# Substitutions in a nanobody against an HTH cro/C1-type protein

The target was an HTH cro/C1-type domain-containing protein from Gammaproteobacteria.

Target sequence: MITSDKQYAAAKKQLDMLTASLSSPKKDDVPAIIAKANRTQLQELVGEIRSSMQEYDDLKNSEPSDIEIHSLDDLMMTPIRYRIAAHMSVDAFGRKVGVSARQIARYEQEGYQNTNTPTLQKILKTLNIHLDGKVAE

Starting nanobody, numbered sequentially: QVQLQESGGGLVEAGGSLRLSCLGSGLDFGIFNMGWFRQAPGKEREFVASIFLYNGRTNYADSVKGRFTISRDNAKNTVYLQMSSLKPEDTAVYYCAGIIGVWDAVWGQGTQVTVSS

The predicted pose of the binder on its target:
Amino acid sequence: MITSDKQYAAAKKQLDMLTASLSSPKKDDVPAIIAKANRTQLQELVGEIRSSMQEYDDLKNSEPSDIEIHSLDDLMMTPIRYRIAAHMSVDAFGRKVGVSARQIARYEQEGYQNTNTPTLQKILKTLNIHLDGKVAE
Amino acid sequence: QVQLQESGGGLVEAGGSLRLSCLGSGLDFGIFNMGWFRQAPGKEREFVASIFLYNGRTNYADSVKGRFTISRDNAKNTVYLQMSSLKPEDTAVYYCAGIIGVWDAVWGQGTQVTVSS
């Protein structure tokens, strides 16, 4: 996931490089069957990068209140999505939720998967995230 | 400067197993596709297996499907080729390749695999 303008710029640069490779002239040192496999895989990677850049753009053009949570995976990504939609630095977000900038950077790198439950609950409460659910049969 | 070093080749009886290793230096391992190729005496170099290092997708030549497995260890900058159920026809010099784009590759020096009947 792209979480900063710096990462977005790096993704754009990588996208340009891979797109140029897909259009590059044939070379004899790569067998045709390998070139076909490489093209397919590079096209899929290009698609993944474009999707990540689009998500970042969509968040930057949205409000935190537009964020929808439909799964645990969505919930765990919500602090990152909120920060981007609110146009906050890691440092500013850390001040908002009472967590150091270094810890926020670590949590984002780990997708909040290793954040202890009390800390996660504090962050979610500060962001006004309200969850309702039920056990389905 | 990109460099690739193969190891793990040798002599093995038919039906046996070997694991080849390819150590990469000077590569951005998160972007490159890595592959194994082989060349038997008097034959053209042929594709064996590849792995897309970003997402772990794999491809195999029909002649090795079900017998060979390509894998990676990003922490060690190493790609492996696990070869099982080896046949005399698998006898070749095995080359590691770093595939940078559709047509761009870097090659290692090769490691000999000999399968005796």
């Amino acid at each position: 996931m792209i979480t900063s303008d710096k990462q977005y710029a790096a993704a754009k640069k990588q996208l340009d490089m891979l797109t140029a490779s897909l259009s590059s002239p044939k070379k004899d040192d790569v067998p045709a069957i390998i070139a076909k496999a490489n093209r397919t895989q590079l096209q899929e990677l290009v698609g993944e990068i474009r999707s990540s850049m689009q998500e970042y753009d969509d968040l930057k053009n949205s409000e935190p209140s537009d964020i929808e949570i439909h799964s645990l995976d969505d919930l765990m990504m919500t602090p990152i999505r909120y920060r981007i939609a609110a146009h906050m630095s890691v440092d500013a977000f850390g001040r908002k939720v009472g967590v150091s900038a270094r810890q926020i950077a670590r949590y984002e790198q780990e997708g909040y998967q290793n954040t202890n439950t009390p800390t996660l609950q504090k962050i979610l409460k500060t962001l006004n995230i309200h969850l309702d659910g039920k056990v389905a049969e | 400067q990109v460099q690739l070093q193969e190891s793990g080749g040798g002599l093995v009886e038919a039906g046996g197993s070997l694991r080849l290793s390819c150590l990469g230096s000077g590569l951005d391992f998160g972007i490159f596709n890595m592959g194994w190729f082989r060349q038997a005496p008097g034959k053209e170099r042929e594709f064996v297996a590849s792995i897309f290092l970003y997402n772990g997708r794999t491809n195999y030549a029909d002649s090795v499907k079900g017998r060979f497995t390509i894998s990676r260890d990003n922490a060690k900058n190493t790609v492996y080729l696990q070869m099982s159920s080896l046949k005399p026809e698998d006898t070749a010099v095995y080359y590691c390749a770093g595939i940078i784009g559709v047509w761009d590759a870097v090659w290692g020096q090769g490691t000999q695999v000999t399968v005796s009947s």

All structures and effects of substitutions were computed by a predictive model, not measured.

## The three CDR loops

The first variant combined I31→E in CDR1, S50→K in CDR2 and I99→V in CDR3. The starting nanobody, which served as the reference, had no reliable placement on the target, so the old residues had no assignable contacts. Predicted engagement of the target waned. The variant also lacked a dependable pose, leaving the decline unexplained.

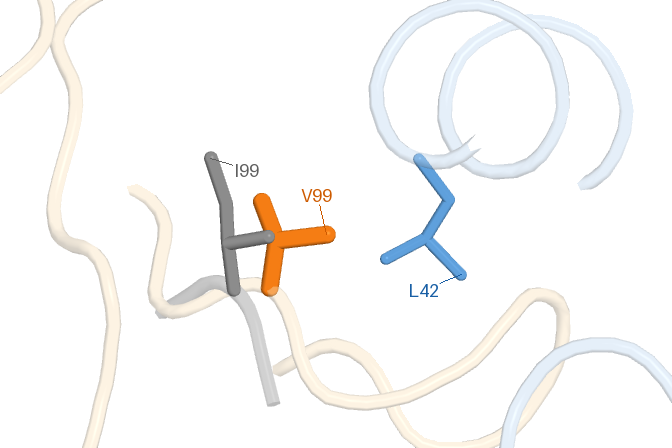
I99→V near target L42, with the old binder overlaid on the new pose, the old side chain gray, the new one orange and target residues blue. Throughout, dashed lines are the polar contacts of just the one model drawn; only those that persist from model to model count as bonds in the text.

F52→S in CDR2 and W103→P in CDR3 replaced aromatic residues whose partners were still unknown. Applied to the reference, they yielded a looser predicted binder. No trustworthy contacts emerged, although removing large rings may have cost surface that could be buried.

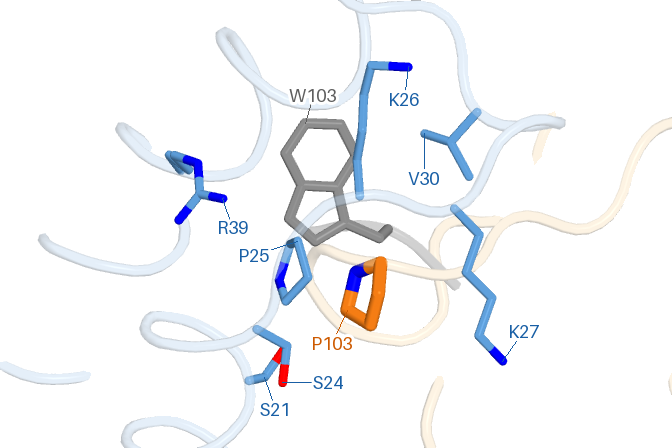
W103→P among target S24, P25, K26, K27 and V30.

N33→L in CDR1 came with V102→H and D104→W in CDR3, again at positions without defined contacts. Relative to the reference, modelled binding deteriorated. The pose stayed uncertain, and no single substitution could be blamed.

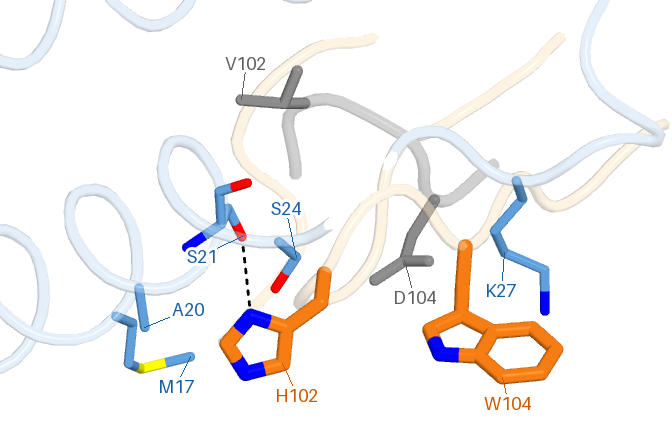
V102→H and D104→W near target M17, S21 and K27, with the old binder overlaid on the new pose.

I99→L and G101→I reshaped one CDR3 side chain and added another, neither position having known partners. Predicted affinity diminished versus the reference. No reliable complex formed, though replacing glycine with a branched residue may have restricted the loop.

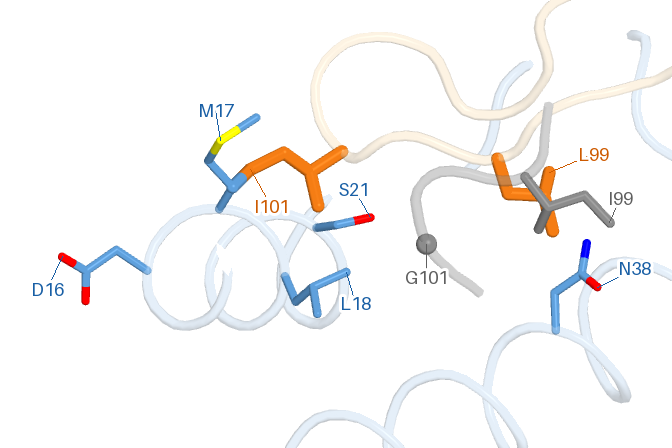
G101→I and I99→L near target M17, L18 and N38, with the old binder overlaid on the new pose.

I99→L was next paired with D104→N, which removed a negative charge from the still unplaced CDR3. Computed engagement persisted about unchanged, and the starting sequence remained the reference. With both poses uncertain, this said little about either position, but it cast some suspicion on G101→I in the previous variant.

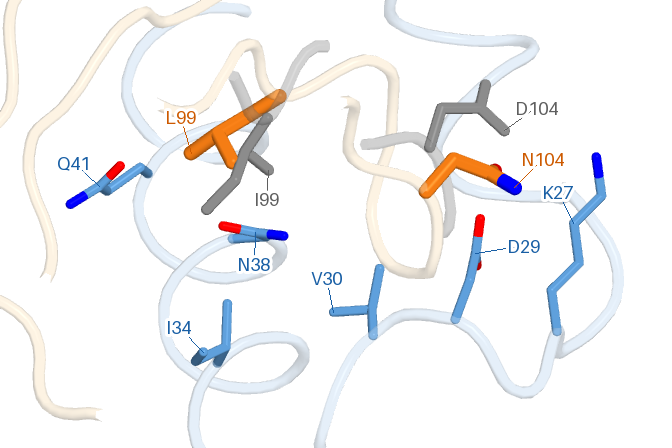
D104→N and I99→L near target K27, V30, I34 and N38.

## CDR1, CDR2 and the tip of CDR3

N33→I in CDR1 and R57→I in CDR2 exchanged polar residues without established contacts for branched hydrophobic ones. Together they yielded a far tighter predicted binder, which became the reference. The nanobody now had a defined pose, with its I33 against target Q41 and L42 and its I57 against target E48, all on one helix. Isoleucine plausibly suited both the leucine and the aliphatic stems of the polar residues, but neither substitution was tested alone.

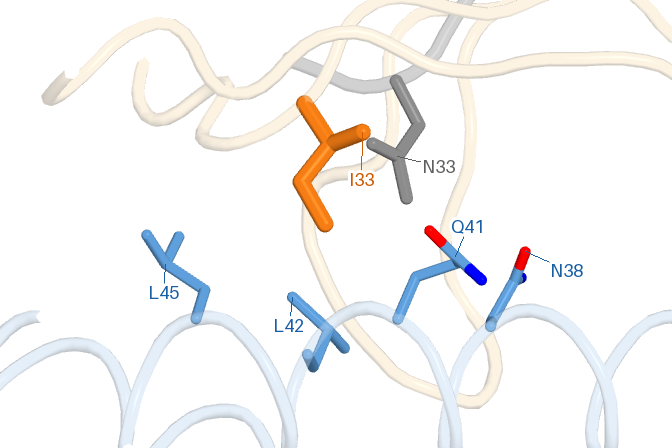
N33→I beside target N38, Q41, L42 and L45.

G101→Y and W103→Y both lay in CDR3. G101 had grazed target S21, N38 and L42, while W103 had rested against target P25, K26, K27, V30 and A35. Compared with the reference, predicted binding deteriorated sharply, and the pose became unreliable. Tyrosine may have been too large for the glycine's space, as isoleucine may have been earlier, or too small to cover the target loop as tryptophan had.

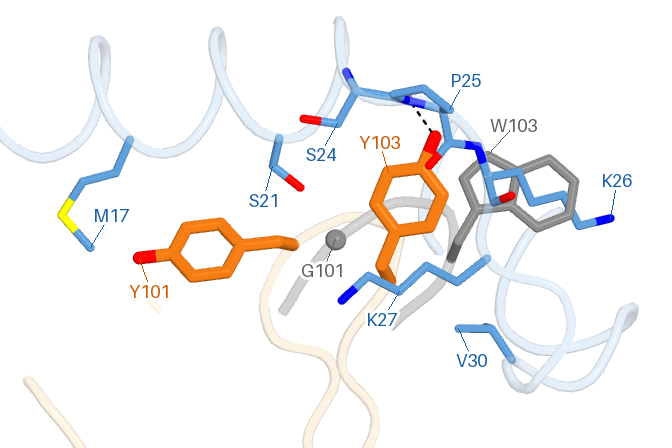
W103→Y and G101→Y near target S21, P25, K26, K27 and V30.

F32→L in CDR1 was combined with N55→Q in CDR2. F32 had nestled among target Q14, M17, L18, L42 and L45, whereas N55 had only brushed target E48. Modelled affinity fell far below that of the reference, with no dependable placement. Leucine probably filled the greasy patch between two target helices less well than a phenyl ring, although the longer amide at 55 may have contributed.

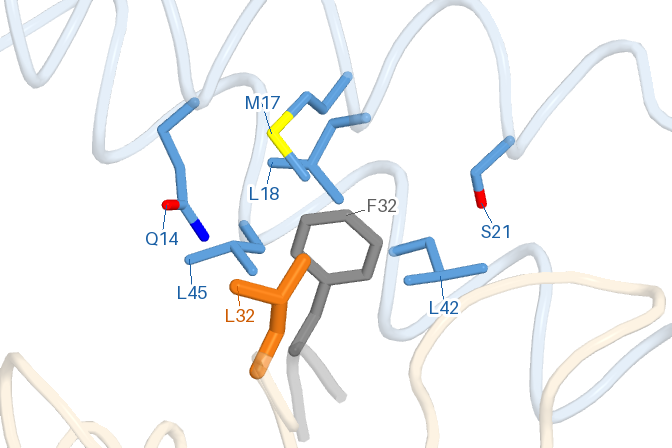
F32→L among target M17, L18, L42 and L45, with the variant overlaid on the earlier pose.

I33→L altered the residue lying on target Q41 and L42, and Y54→L the CDR2 ring lying on target L45 and I49. Predicted engagement waned greatly. Binder L33 kept Q41 but lost L42, while L54 left its hydrophobic partners for target Q14. Both substitutions thus gave up nonpolar contacts, suggesting that shape mattered as well as hydrophobicity.

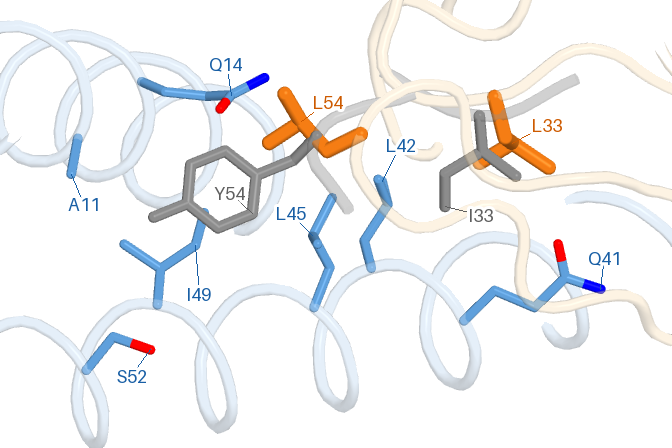
Y54→L and I33→L near target Q14, Q41, L42, L45 and I49.

F32→L returned alongside I33→R and F52→H. F32 had occupied the patch around target L18, L42 and L45, I33 had met target Q41 and L42, and F52 had covered target E44, L45 and E48. The combination yielded a much looser predicted binder that could not be placed reliably. A smaller side chain, a charge and a polar ring probably all fitted poorly beside the target's leucines, but their effects could not be separated.

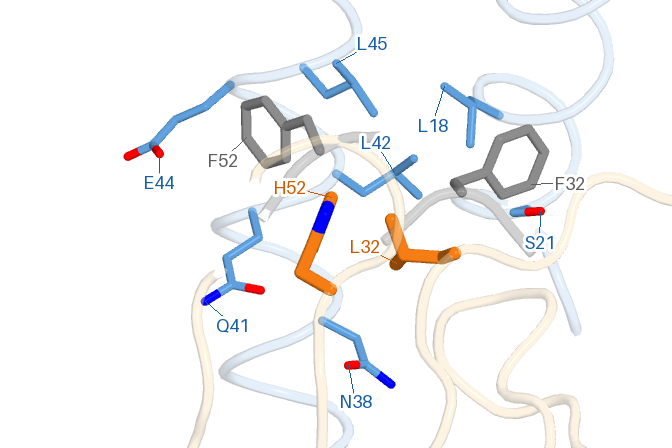
F32→L and F52→H near target L18, L42, E44 and L45.

Y54→F removed the hydroxyl from the ring contacting target L45 and I49, and D104→N neutralized a CDR3 residue that had formed a salt bridge with target K27. Modelled binding improved, and this variant became the reference. F54 kept both partners and also reached target I2, A11 and S52. Binder I33 gained target L45, and binder N55 formed a hydrogen bond to target E48, while N104 made only slight contact with K27. Without its hydroxyl, the ring probably settled more readily into a largely nonpolar pocket. It was not tested alone, but the salt bridge was evidently dispensable in this combination.

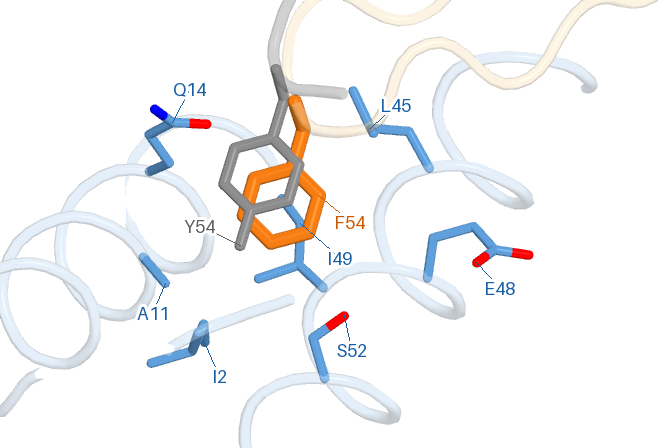
Y54→F among target I2, A11, L45, I49 and S52.

## The rim of the interface

G30→S added a side chain at a CDR1 position with no consistent target contact, and I57→L altered the residue resting on target E48. Predicted affinity was roughly retained, and the reference was kept. S30 grazed target M17 and L57 still lay against E48, so position 57 seemed to accept either aliphatic shape.

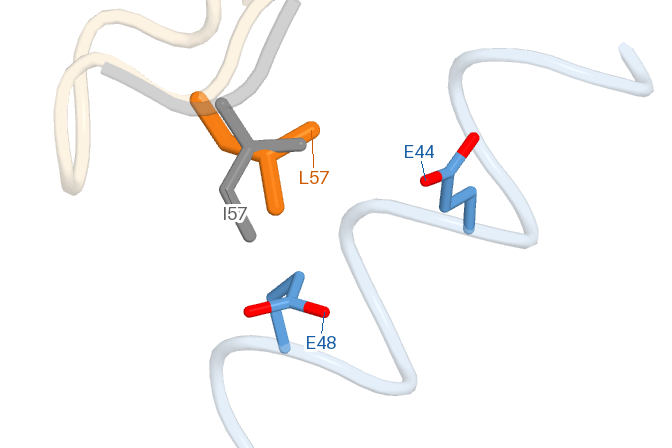
I57→L beside target E44 and E48.

G30→S was then combined with N59→H in CDR2 and A105→V in CDR3. Neither G30 nor A105 had held a lasting contact, and N59 had only skimmed target Q41 and E44. Computed engagement intensified, making this the reference. H59 lay against Q41 and hydrogen-bonded to E44, while S30 lightly met target M17 and V105 lightly met target V30 and N38. Binder F29 gained target M17, and binder W103 gained target A32. Contacts were lost between binder I33 and target L45, binder F52 and target E48, and binder framework E44 and target I33. Histidine, offering both a flat face and a hydrogen-bonding group, was the likeliest contributor, though its effect was not isolated.

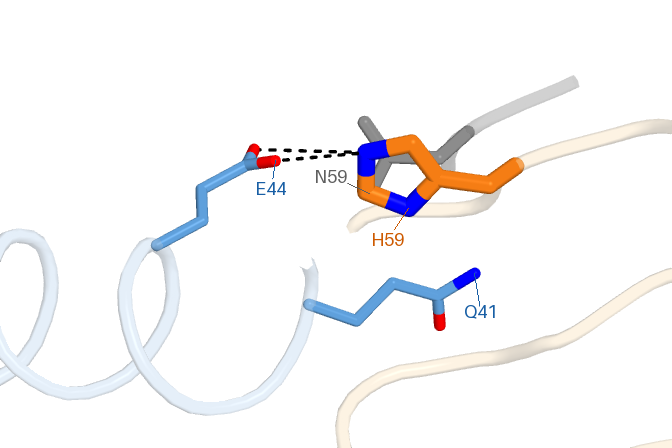
N59→H beside target Q41 and E44.

## Side chains facing the target's helices

F54→L changed the ring enclosed by target I2, A11, L45, I49 and S52. It came with V102→E, at a CDR3 residue that had contacted target L22, A35 and R39 and made a backbone hydrogen bond to target N38. The pair yielded a far looser predicted binder with no credible pose. Leucine may again have underfilled the pocket at 54, and glutamate may have been costly to bury despite the nearby arginine.

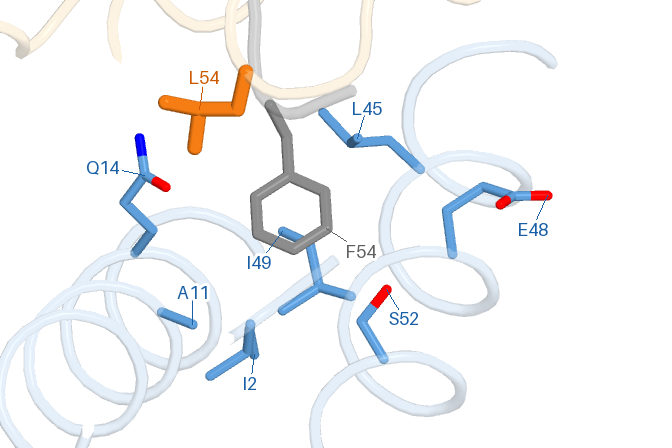
F54→L among target I2, A11, L45, I49 and S52, with the variant overlaid on the earlier pose.

F29→M and S30→T in CDR1 accompanied S50→I in CDR2. F29 had leaned on target M17, S30 had grazed it, and S50 had hydrogen-bonded to target Q41. Relative to the reference, predicted binding deteriorated severely, and the placement became uncertain. Isoleucine could not supply serine's side-chain hydrogen bond and may have crowded Q41, although losing the ring at 29 could also have mattered.

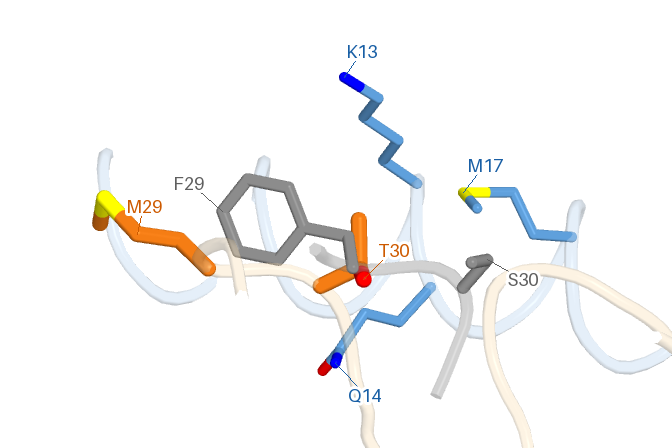
F29→M and S30→T near target K13, Q14 and M17, with the variant overlaid on the earlier pose.

F32→H, F54→H and N104→Y changed one residue in each CDR. F32 had contacted target M17, L18, L42 and L45, F54 had filled the pocket around target I2 and I49, and N104 had brushed target K27 and V30. Modelled affinity was greatly diminished, and no reliable pose remained. Histidine kept a flat ring but was smaller and more polar, probably a poor match for both hydrophobic sites. The role of Y104 was unresolved.

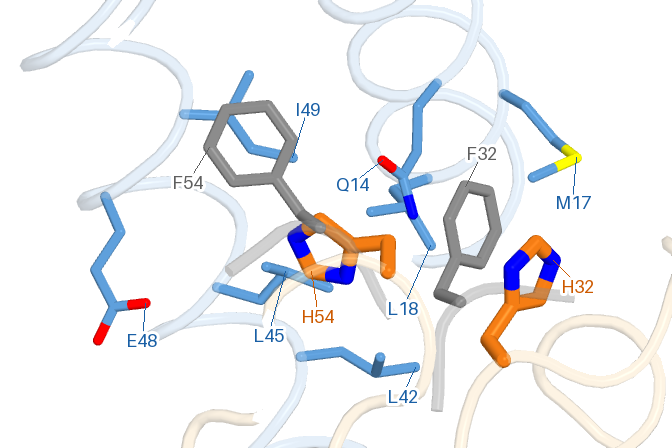
F32→H and F54→H near target M17, L18, L42, L45 and I49.

F32→E and F54→I replaced the same two rings, which flanked target L45, and I57→L again changed the residue on target E48. Predicted engagement waned steeply, leaving no trustworthy pose. Since I57→L had been tolerated earlier, the likelier causes were a charge among leucines at 32 and the missing ring at 54.

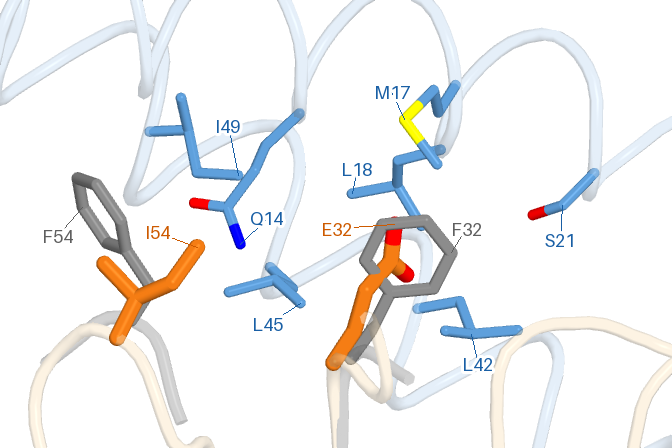
F32→E and F54→I near target L18, L42, L45 and I49, with the variant overlaid on the earlier pose.

## The resulting interface

The best design carried G30→S, N33→I, Y54→F, R57→I, N59→H, D104→N and A105→V. It had a confidently modelled interface and was predicted to bind far better than the starting nanobody.

Final sequence: QVQLQESGGGLVEAGGSLRLSCLGSGLDFSIFIMGWFRQAPGKEREFVASIFLFNGITHYADSVKGRFTISRDNAKNTVYLQMSSLKPEDTAVYYCAGIIGVWNVVWGQGTQVTVSS

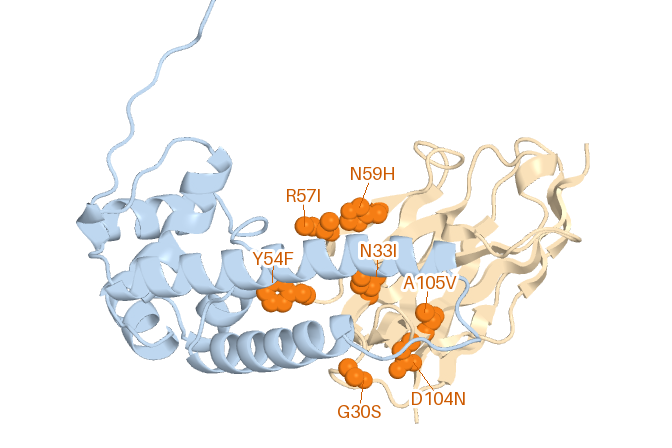
The whole final complex, with the target pale blue, the binder pale orange and side chains differing from the start as orange spheres.

The predictions favored a hydrophobic core built around target L42 and L45. Binder F32 covered these leucines together with target M17 and L18, and binder F54 reached from target L45 to I2, A11 and I49. Phenylalanine was also favored at binder 52, and isoleucine at 33. Along the polar edge of the same helix, the favored arrangement had hydrogen bonds from binder S50, H59 and N55 to target Q41, E44 and E48 respectively, with isoleucine or leucine at binder 57.

In CDR3, the predictions favored keeping glycine at 101, the aliphatic I99 against target N38 and L42, and V102 against target L22, A35 and R39. The broad ring of W103 spanned the target loop from P25 to V30. Binder framework residues F37, R45 and W107 added contacts to target I34.

The predictions disfavored variants with smaller or more polar replacements for the core rings, charges at binder 32, 33 or 102, or added bulk at 50 or 101, while a salt bridge to target K27 appeared optional. Because every variant combined substitutions, these preferences for individual positions remained inferences.